A tryptophan on one of the target's helices marks this binding site, with nonpolar side chains beside it and charged ones around them. The target is an MgsA AAA+ ATPase C-terminal domain-containing protein from Biomphalaria glabrata, possibly just one domain of it, and the binder is a helical miniprotein of 73 residues. Every structure and change in binding described here is computed, not measured.

Target: MRGSDASAALYWMTRMLEGGENPLFIARRLVIFASEDIGLADPAALNLAVATHQACQFIGMPECNLNLAHCVIYLARAPKSTEVLQALQAARKCVQSHQGALPPVPLHLRNAPNKFLKNLGNDLL

Starting binder: MSEEERRRRPSRFRGLMFKVIMRAGPDFSPDEVEEAVDAFDEFAEENPDATYEEAEAYLIEILERIRRRRRRR

The two are predicted to dock like this:
């Protein structure tokens, strides 16, 4: 394939679909890519990716392949920034440095969980 | 395992592969993409315990190797 219409991304998307890949898997990856790799460099990217995901749910294959192609071409050509991803990673590190790993959220100890234990304790008396 | 069976087998890295190829943009031809995917599939088969970080680094290095080869005359 040759020329600007034969981008690597469009080729690979087509290869995945021809191999039986779930179009909603691809659409989910496009939504993630729109924030992770494009972010604030092109604010419209996320809206297009979400609309594409919804279109794929309504239409299904084979027709939604055009919705996917539209989104892939747009996102592949869009200016790129990982600024949002990097900021999120830095924020997570900051939280982890200050507080350490939080324990798993315990069962919230409203009265319901202790009802069973109360009965056990009464029997022991 | 046949080459056809390998090509149809779901890969635990197919989301990563999609992401990296999306970022590569128009820099690579279909033949170069297939070369990178074949090398990556071999890596993944030989390294069943590879992390996403290790796999990402390897796929990026494959693509950079192809780019460097292309720039040599």
């Amino acid at each position: 394939m040759r020329g600007s219409d034969a981008s690597a991304a469009l080729y690979w998307m087509t290869r995945m679909l021809e191999g039986g890949e779930n179009p909603l898997f691809i659409a989910r990856r496009l939504v993630i890519f729109a924030s992770e790799d494009i972010g604030l460099a092109d604010p419209a990217a996320l809206n297009l990716a979400v609309a594409t995901h919804q279109a794929c749910q309504f239409i299904g294959m084979p027709e939604c392949n055009l919705n996917l192609a539209h989104c892939v071409i747009y996102l592949a050509r869009a200016p790129k920034s990982t600024e949002v991803l990097q900021a999120l990673q830095a924020a997570r590190k900051c939280v982890q440095s200050h507080q350490g790993a939080l324990p798993p959220v315990p069962l919230h100890l409203r009265n319901a969980p202790n009802k069973f234990l109360k009965n056990l304790g009464n029997d022991l008396l | 395992m046949s080459e056809e069976e390998r090509r149809r087998r779901p890969s635990r890295f197919r989301g990563l592969m999609f992401k990296v190829i999306m970022r590569a943009g128009p820099d690579f031809s279909p033949d170069e993409v297939e070369e990178a995917v074949d090398a990556f599939d071999e890596f993944a088969e030989e390294n069943p315990d590879a992390t996403y970080e290790e796999a990402e680094a390897y796929l990026i290095e494959i693509l950079e190797r192809i780019r460097r080869r292309r720039r040599r005359r």

## Step 1: Three shorter side chains

The replacements are R14E, I21V and E34D. Binder R14 forms a salt bridge with target E21, I21 rests on target A8 and W12, and E34 engages target Y11 and R15.

The prediction for this trio is that binding is sharply down, so the starting design stays. The pose shifts, V21 loses target W12, and E14 faces the like charge of target E21. Repulsion is a plausible cause, since D34 keeps its hydrogen bond and salt bridge.

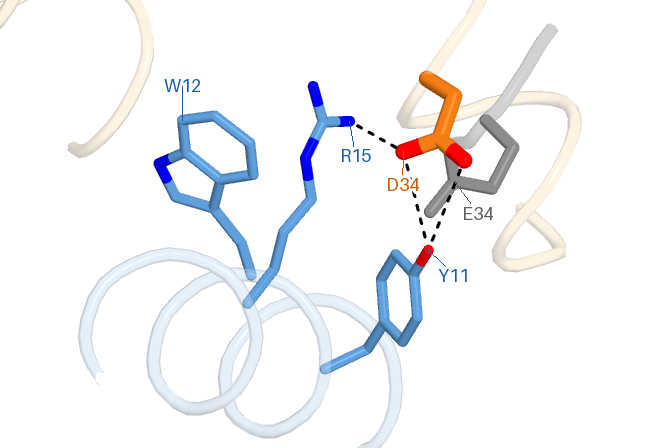
E34D beside target Y11, W12 and R15, with the old side chain gray, the new one orange and target residues blue. Here and below, any dashes link polar atoms that lie close in one sampled model; only those that persist from model to model count as bonds in the text.

## Step 2: Along the second helix

Next come G15D, F18I, M22W and R23V. Binder G15 grazes target F25 and R29, F18 and M22 fill the nonpolar surface around target L30, and R23 pairs with target D37.

Should the binder carry these, its predicted affinity falls steeply, and they are dropped. No reliable pose emerges. Crowding by tryptophan and the removal of a salt bridge are both possible explanations.

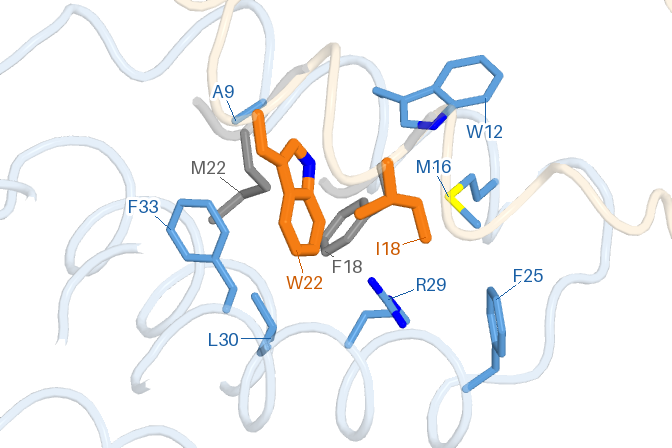
M22W and F18I near target A9, W12, M16, L30 and F33.

## Step 3: Positions 14, 18, 21 and 22

This step combines R14H, F18E, I21V and M22L. Binder R14 pairs with target E21, while F18, I21 and M22 cover nonpolar target residues including I26, W12 and V72.

When introduced, the set greatly impairs predicted binding and is discarded. The binder has no dependable placement, but glutamate at 18 would probably pay heavily for burying its charge.

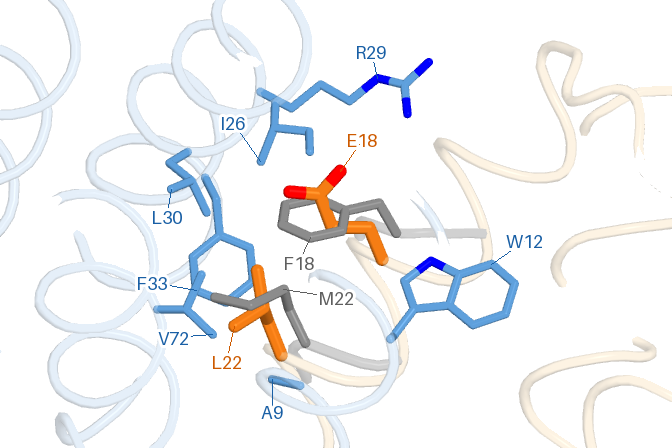
M22L and F18E near target W12, I26, L30, F33 and V72.

## Step 4: The second and fourth helices

The replacements are K19H, I21L, M22I and Y52E. Binder K19 touches target F33 and pairs with E36. I21 lies on target A8 and W12, M22 reaches target A9, L30, F33, V72 and L75, and Y52 has no steady partner.

With these on the binder, predicted binding is up on the start, and all four carry forward. H19 hydrogen-bonds to target R29 and D37 and lies against I32 and F33. L21 adds target A9, I22 settles on target F33, L75 and A76, and E52 forms a salt bridge with target R29. Complementing that arginine while keeping the nonpolar surface covered may explain the gain, though no replacement is tested alone.

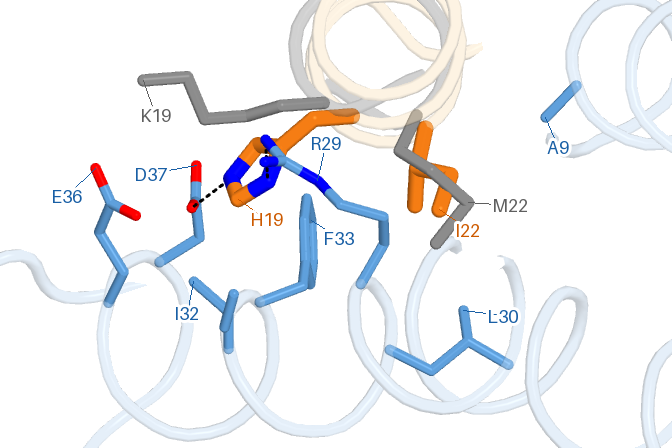
M22I and K19H among target R29, L30, I32, F33, E36 and D37.

## Step 5: Two helices and their loop

Now come F18L, P26V and E34D. Binder F18 at this point spreads over target A9, W12, M13, M16 and the region around L30. P26 skims target D5, S7 and A8, and E34 engages target Y11 and R15.

Through these replacements the binder's computed affinity rises, and this becomes the best design so far. L18 touches only target A9, W12 and M13, V26 remains peripheral, and D34 keeps both partners. Elsewhere, binder I22 gains target V72, and loop residues D27 and F28 meet target S4 and A8. The smaller leucine or the changed loop may let the binder seat better. E34D also appeared in step 1, so it guarantees no gain.

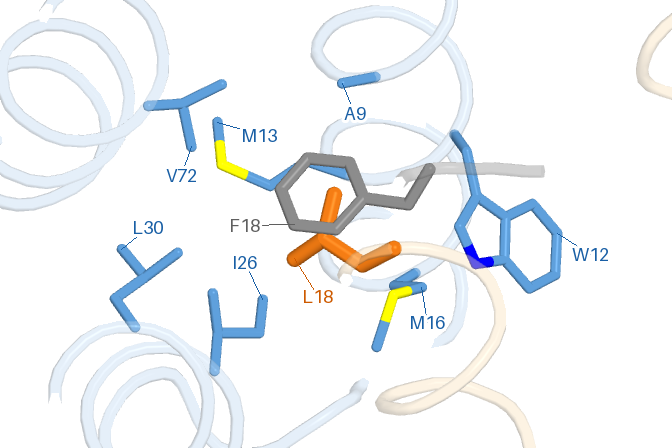
F18L among target A9, W12, M13, M16 and L30.

## Step 6: Two charges and an alanine

The replacements are G15D, L21R and V33A. Binder G15 brushes target M16 and R29, L21 covers target A8, A9 and W12, and V33 sits on target A8 and Y11.

The prediction is that binding is far down, and the set is rejected. No trustworthy pose is found. Arginine probably suits the nonpolar patch poorly. G15D also accompanied the uncertain pose in step 2, so position 15 may have little room.

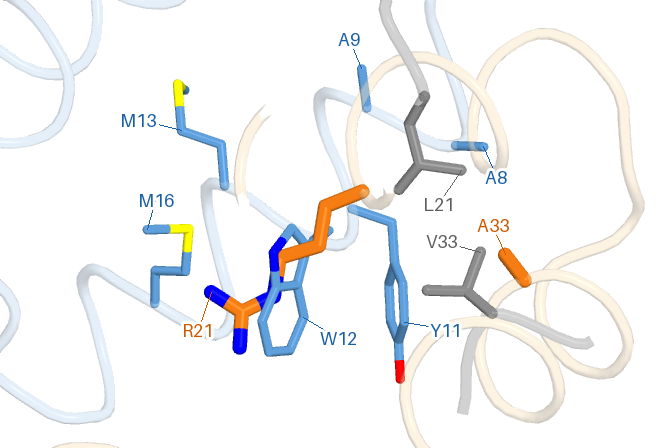
L21R and V33A, superimposed on the earlier design's pose, near target A8, A9, Y11 and W12.

## Step 7: The loop and third helix

This step makes G25H, V33F, D34Q and V37Y. Binder G25 barely reaches target D5. V33 contacts target A8 and Y11, D34 bonds to target Y11 and R15, and V37 touches target W12.

Should the binder carry these, its expected affinity falls, so none is kept. H25 bonds to the backbone of target A76, and F33 and Y37 both meet target W12. However, Q34 retains only a hydrogen bond to target R15, and binder F28 and F33 are off target A8. The rings may displace useful packing while the amide gives up a charge pair.

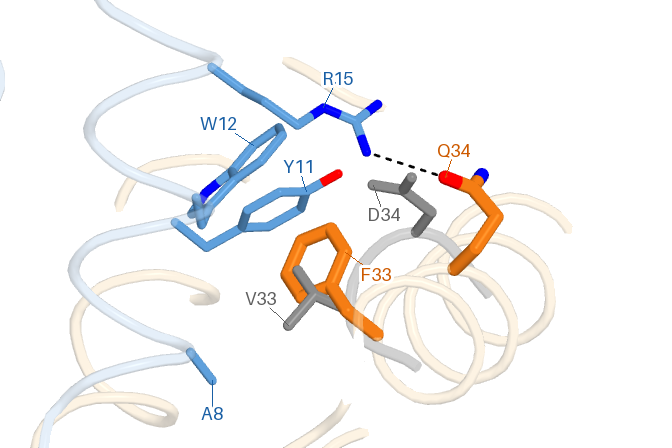
V33F and D34Q beside target A8, Y11, W12 and R15.

## Step 8: A threonine and two leucines

Next are R14T, I22L and A44L. Binder R14 now lies on target W12 and M16, with a backbone hydrogen bond involving W12. I22 contacts target F33, V72, L75 and A76, and A44 has no steady contact.

When introduced, these impair predicted binding and are set aside. T14 preserves the contacts and adds a hydrogen bond to target E21, while L44 finds no partner. L22 gains target A9 but loses V72 and L75, and binder L18 leaves target M13. Leucine's different branching may disturb the fit.

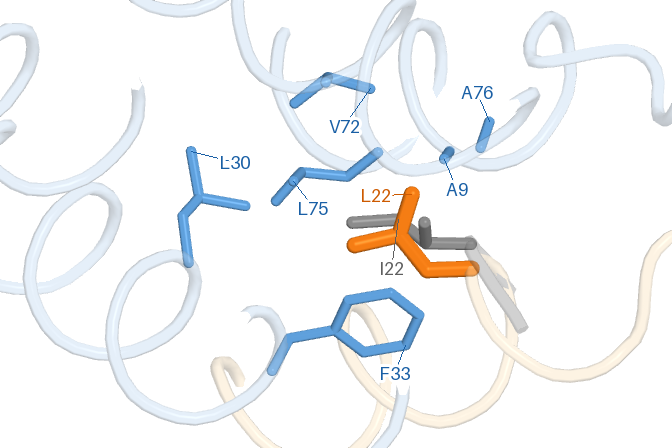
I22L among target A9, F33, V72, L75 and A76.

## Step 9: Around target R29 and F33

The replacements are H19K, I22F, R23A and E52K. Binder H19 bonds to target R29 and D37, I22 sits between target F33 and L75, R23 pairs with target D37, and E52 with target R29.

With these on the binder, predicted binding is far below the best design so far, which stands. K19 regains target E36 and F22 reaches target D37 and K80. But the histidine's hydrogen bonds and the salt bridges from 23 and 52 are gone, and K52 confronts target R29. Dismantling this polar network is the likely cost.

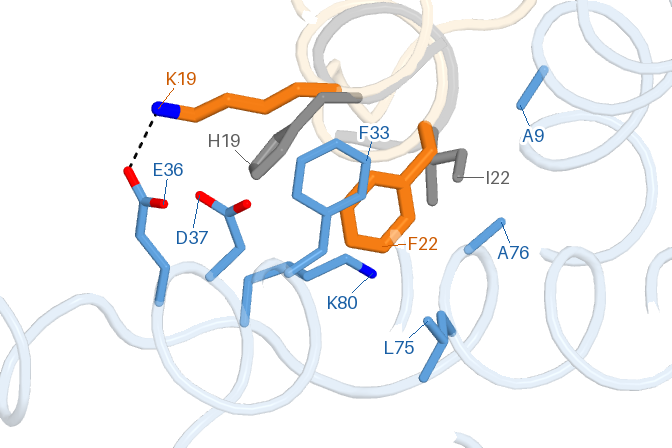
I22F and H19K near target F33, E36, D37, L75 and K80.

## Step 10: Positions 22, 23 and 33

Here the binder takes I22M, R23Y and V33P. Its I22 and R23 share target F33, R23 also pairs with target D37, and V33 touches target A8 and Y11.

Through these changes computed affinity drops steeply, and they go no further. M22 adds target L30, and Y23 lies on target F33, D37 and K80 without a salt bridge. P33 loses target A8, and binder E52 parts from target R29. Proline, lacking a backbone NH, may also distort the third helix.

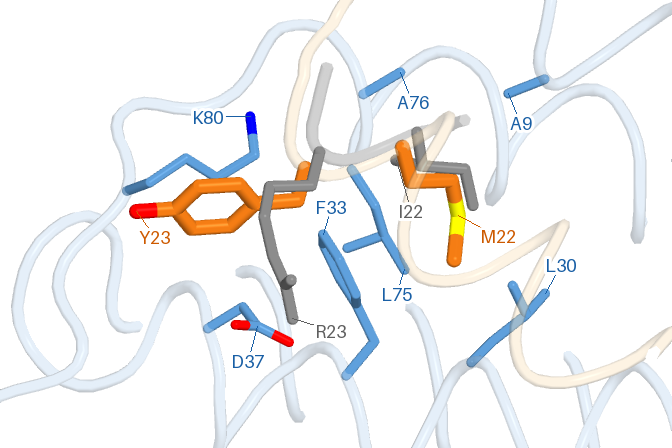
I22M and R23Y near target L30, F33, D37, L75 and K80.

## Step 11: Two leucines and an aspartate

The replacements are I22L, R23L and E32D. Binder I22 occupies the patch around target L75, R23 pairs with target D37, and E32 has no steady partner.

The prediction is that binding is down, so the set is dropped. L22 gains target A9 but loses L75, and D32 remains uninvolved. L23 touches target D37 but cannot balance its charge, which probably contributes.

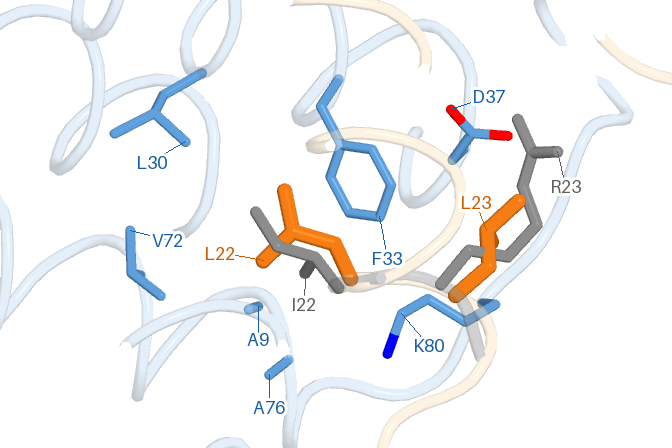
I22L and R23L near target A9, F33, D37, V72 and K80.

## Step 12: Positions 16, 17, 22 and 53

This step combines L16E, M17W, I22L and E53R. Binder L16 grazes target R29, M17 rests on target W12, I22 covers the patch around target L75, and E53 has no steady contact.

Should the binder carry these, its predicted affinity falls, and they are not retained. E16 pairs with target R29, W17 stays on target W12, L22 adds target A9, and R53 finds no partner. The cost may lie with their neighbours: binder L18 loses target A9 and M13, and H19 loses its bond to target D37.

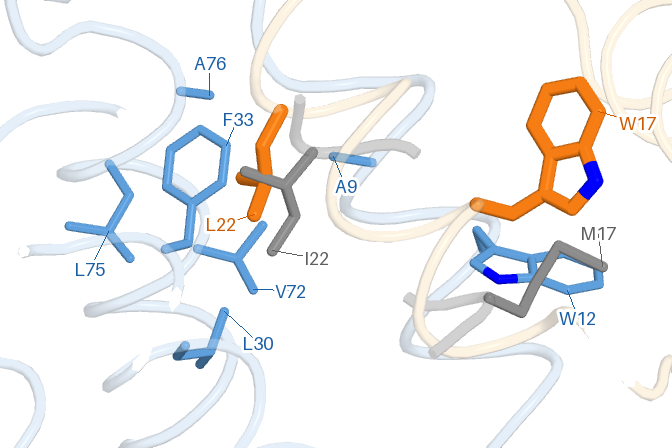
I22L and M17W near target A9, W12, F33, V72 and L75.

## Step 13: The second helix and the loop

Next come R14Q, L18M, V26M and D27N. Binder R14 and L18 both contact target W12, V26 skims target S4, D5 and A8, and D27 touches target S4 and hydrogen-bonds to S7.

When introduced, these severely impair predicted binding and are discarded. Q14 keeps the arginine's contacts and M26 stays marginal. M18 trades target A9 and W12 for M16 and I26, N27 has no steady contact, and binder H19 loses its bond to target D37. The centre and edge of the interface seem to loosen together.

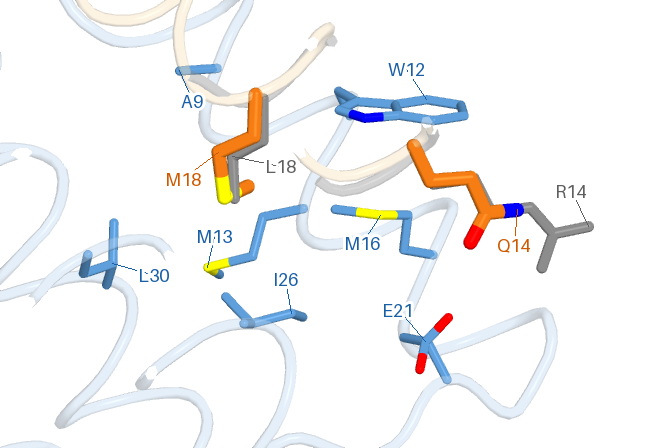
L18M and R14Q near target A9, W12, M13, M16 and I26.

## Step 14: Three nonpolar side chains

The replacements are M17V, H19M and V33I. Binder M17 touches target W12, H19 bonds to target R29 and D37, and V33 contacts target A8 and Y11.

With these on the binder, predicted binding is down against the best design so far, which is kept. V17 and I33 hold the same partners. M19 lies against target R29, L30 and F33 but lacks the histidine's hydrogen bonds, the likeliest source of the loss.

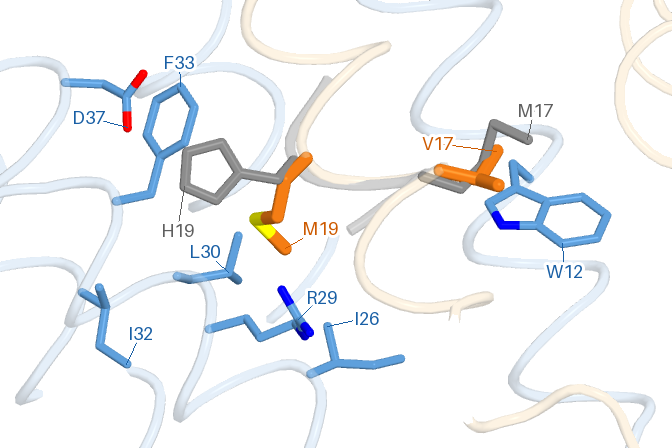
H19M and M17V near target W12, R29, L30, F33 and D37.

## Step 15: An isoleucine and two glutamates

This step makes L16I, R23E and D34E. Binder L16 brushes target R29, R23 pairs with target D37, and D34 engages target Y11 and R15.

Through these replacements computed affinity falls, and they are rejected. I16 stays marginal and E34 keeps both polar links. E23 sets a negative charge beside target D37, and binder H19 loses target R29, so the charge reversal is the main suspect.

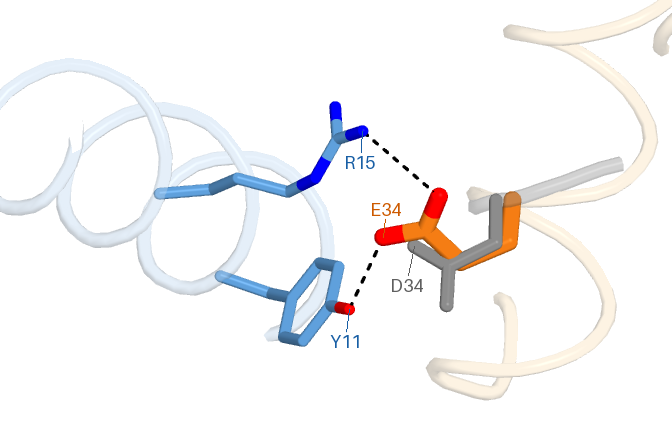
D34E beside target Y11 and R15.

## Step 16: Tryptophans and branched side chains

The replacements are R14W, D34V, E53W and A57I. Binder R14 lies on target W12 and M16, D34 bonds to target Y11 and R15, and E53 and A57 have no steady contacts.

The prediction is that binding is sharply down, and the set is dropped. W14 keeps the old contacts, while W53 and I57 add none. V34 barely reaches target Y11 and R15, so the lost hydrogen bond and salt bridge probably matter, though the contacts may not explain the whole decline.

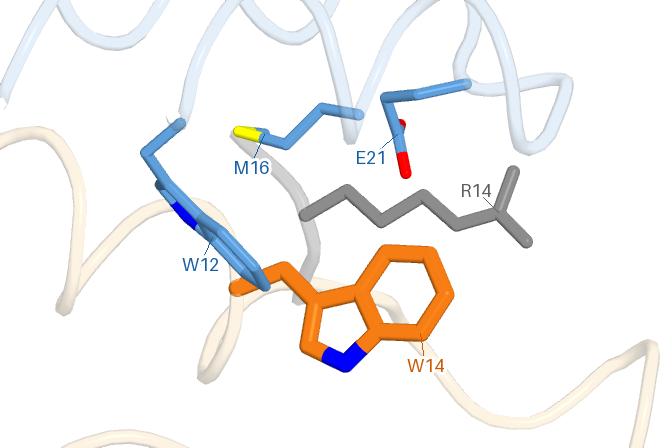
R14W beside target W12, M16 and E21.

## The resulting binder

The best design overall comes from step 5 and carries F18L, K19H, I21L, M22I, P26V, E34D and Y52E. It is predicted to bind far better than the start, with a confidently modelled interface.

Final binder: MSEEERRRRPSRFRGLMLHVLIRAGVDFSPDEVDEAVDAFDEFAEENPDATEEEAEAYLIEILERIRRRRRRR

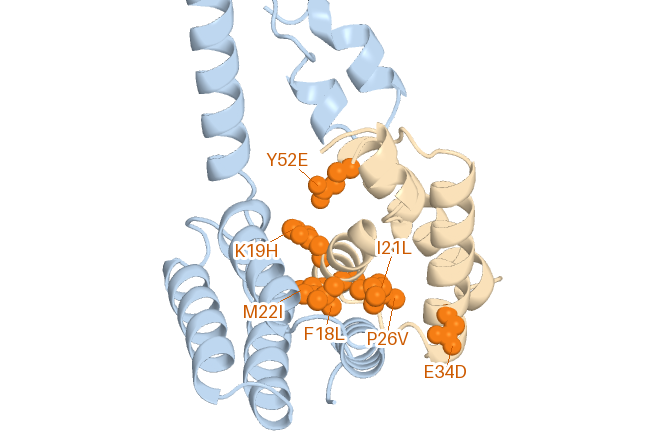
The whole final complex, with the target pale blue, the binder pale orange and side chains that differ from the start as orange spheres.

## What this target wants

The predictions favor a nonpolar centre of moderately sized side chains. Binder L18 and L21 cover target A9 and W12, with R14, M17 and V37 also against the tryptophan. Isoleucine at 22 fits target F33, V72, L75 and A76, and valine at 33 fits target A8 and Y11.

Around that centre they favor matched polar groups: histidine at binder 19 between target R29 and D37, arginine at 23 for target D37, glutamate at 52 for target R29, an acid at 34 for target Y11 and R15, and aspartate at 27 for target S7.

They disfavor charges at binder 18 or 21, aspartate in place of G15, large rings at 22, proline at 33, and like charges facing target E21, R29 or D37. Because replacements always came in groups, each preference is an inference, and extra contacts alone do not ensure better predicted binding.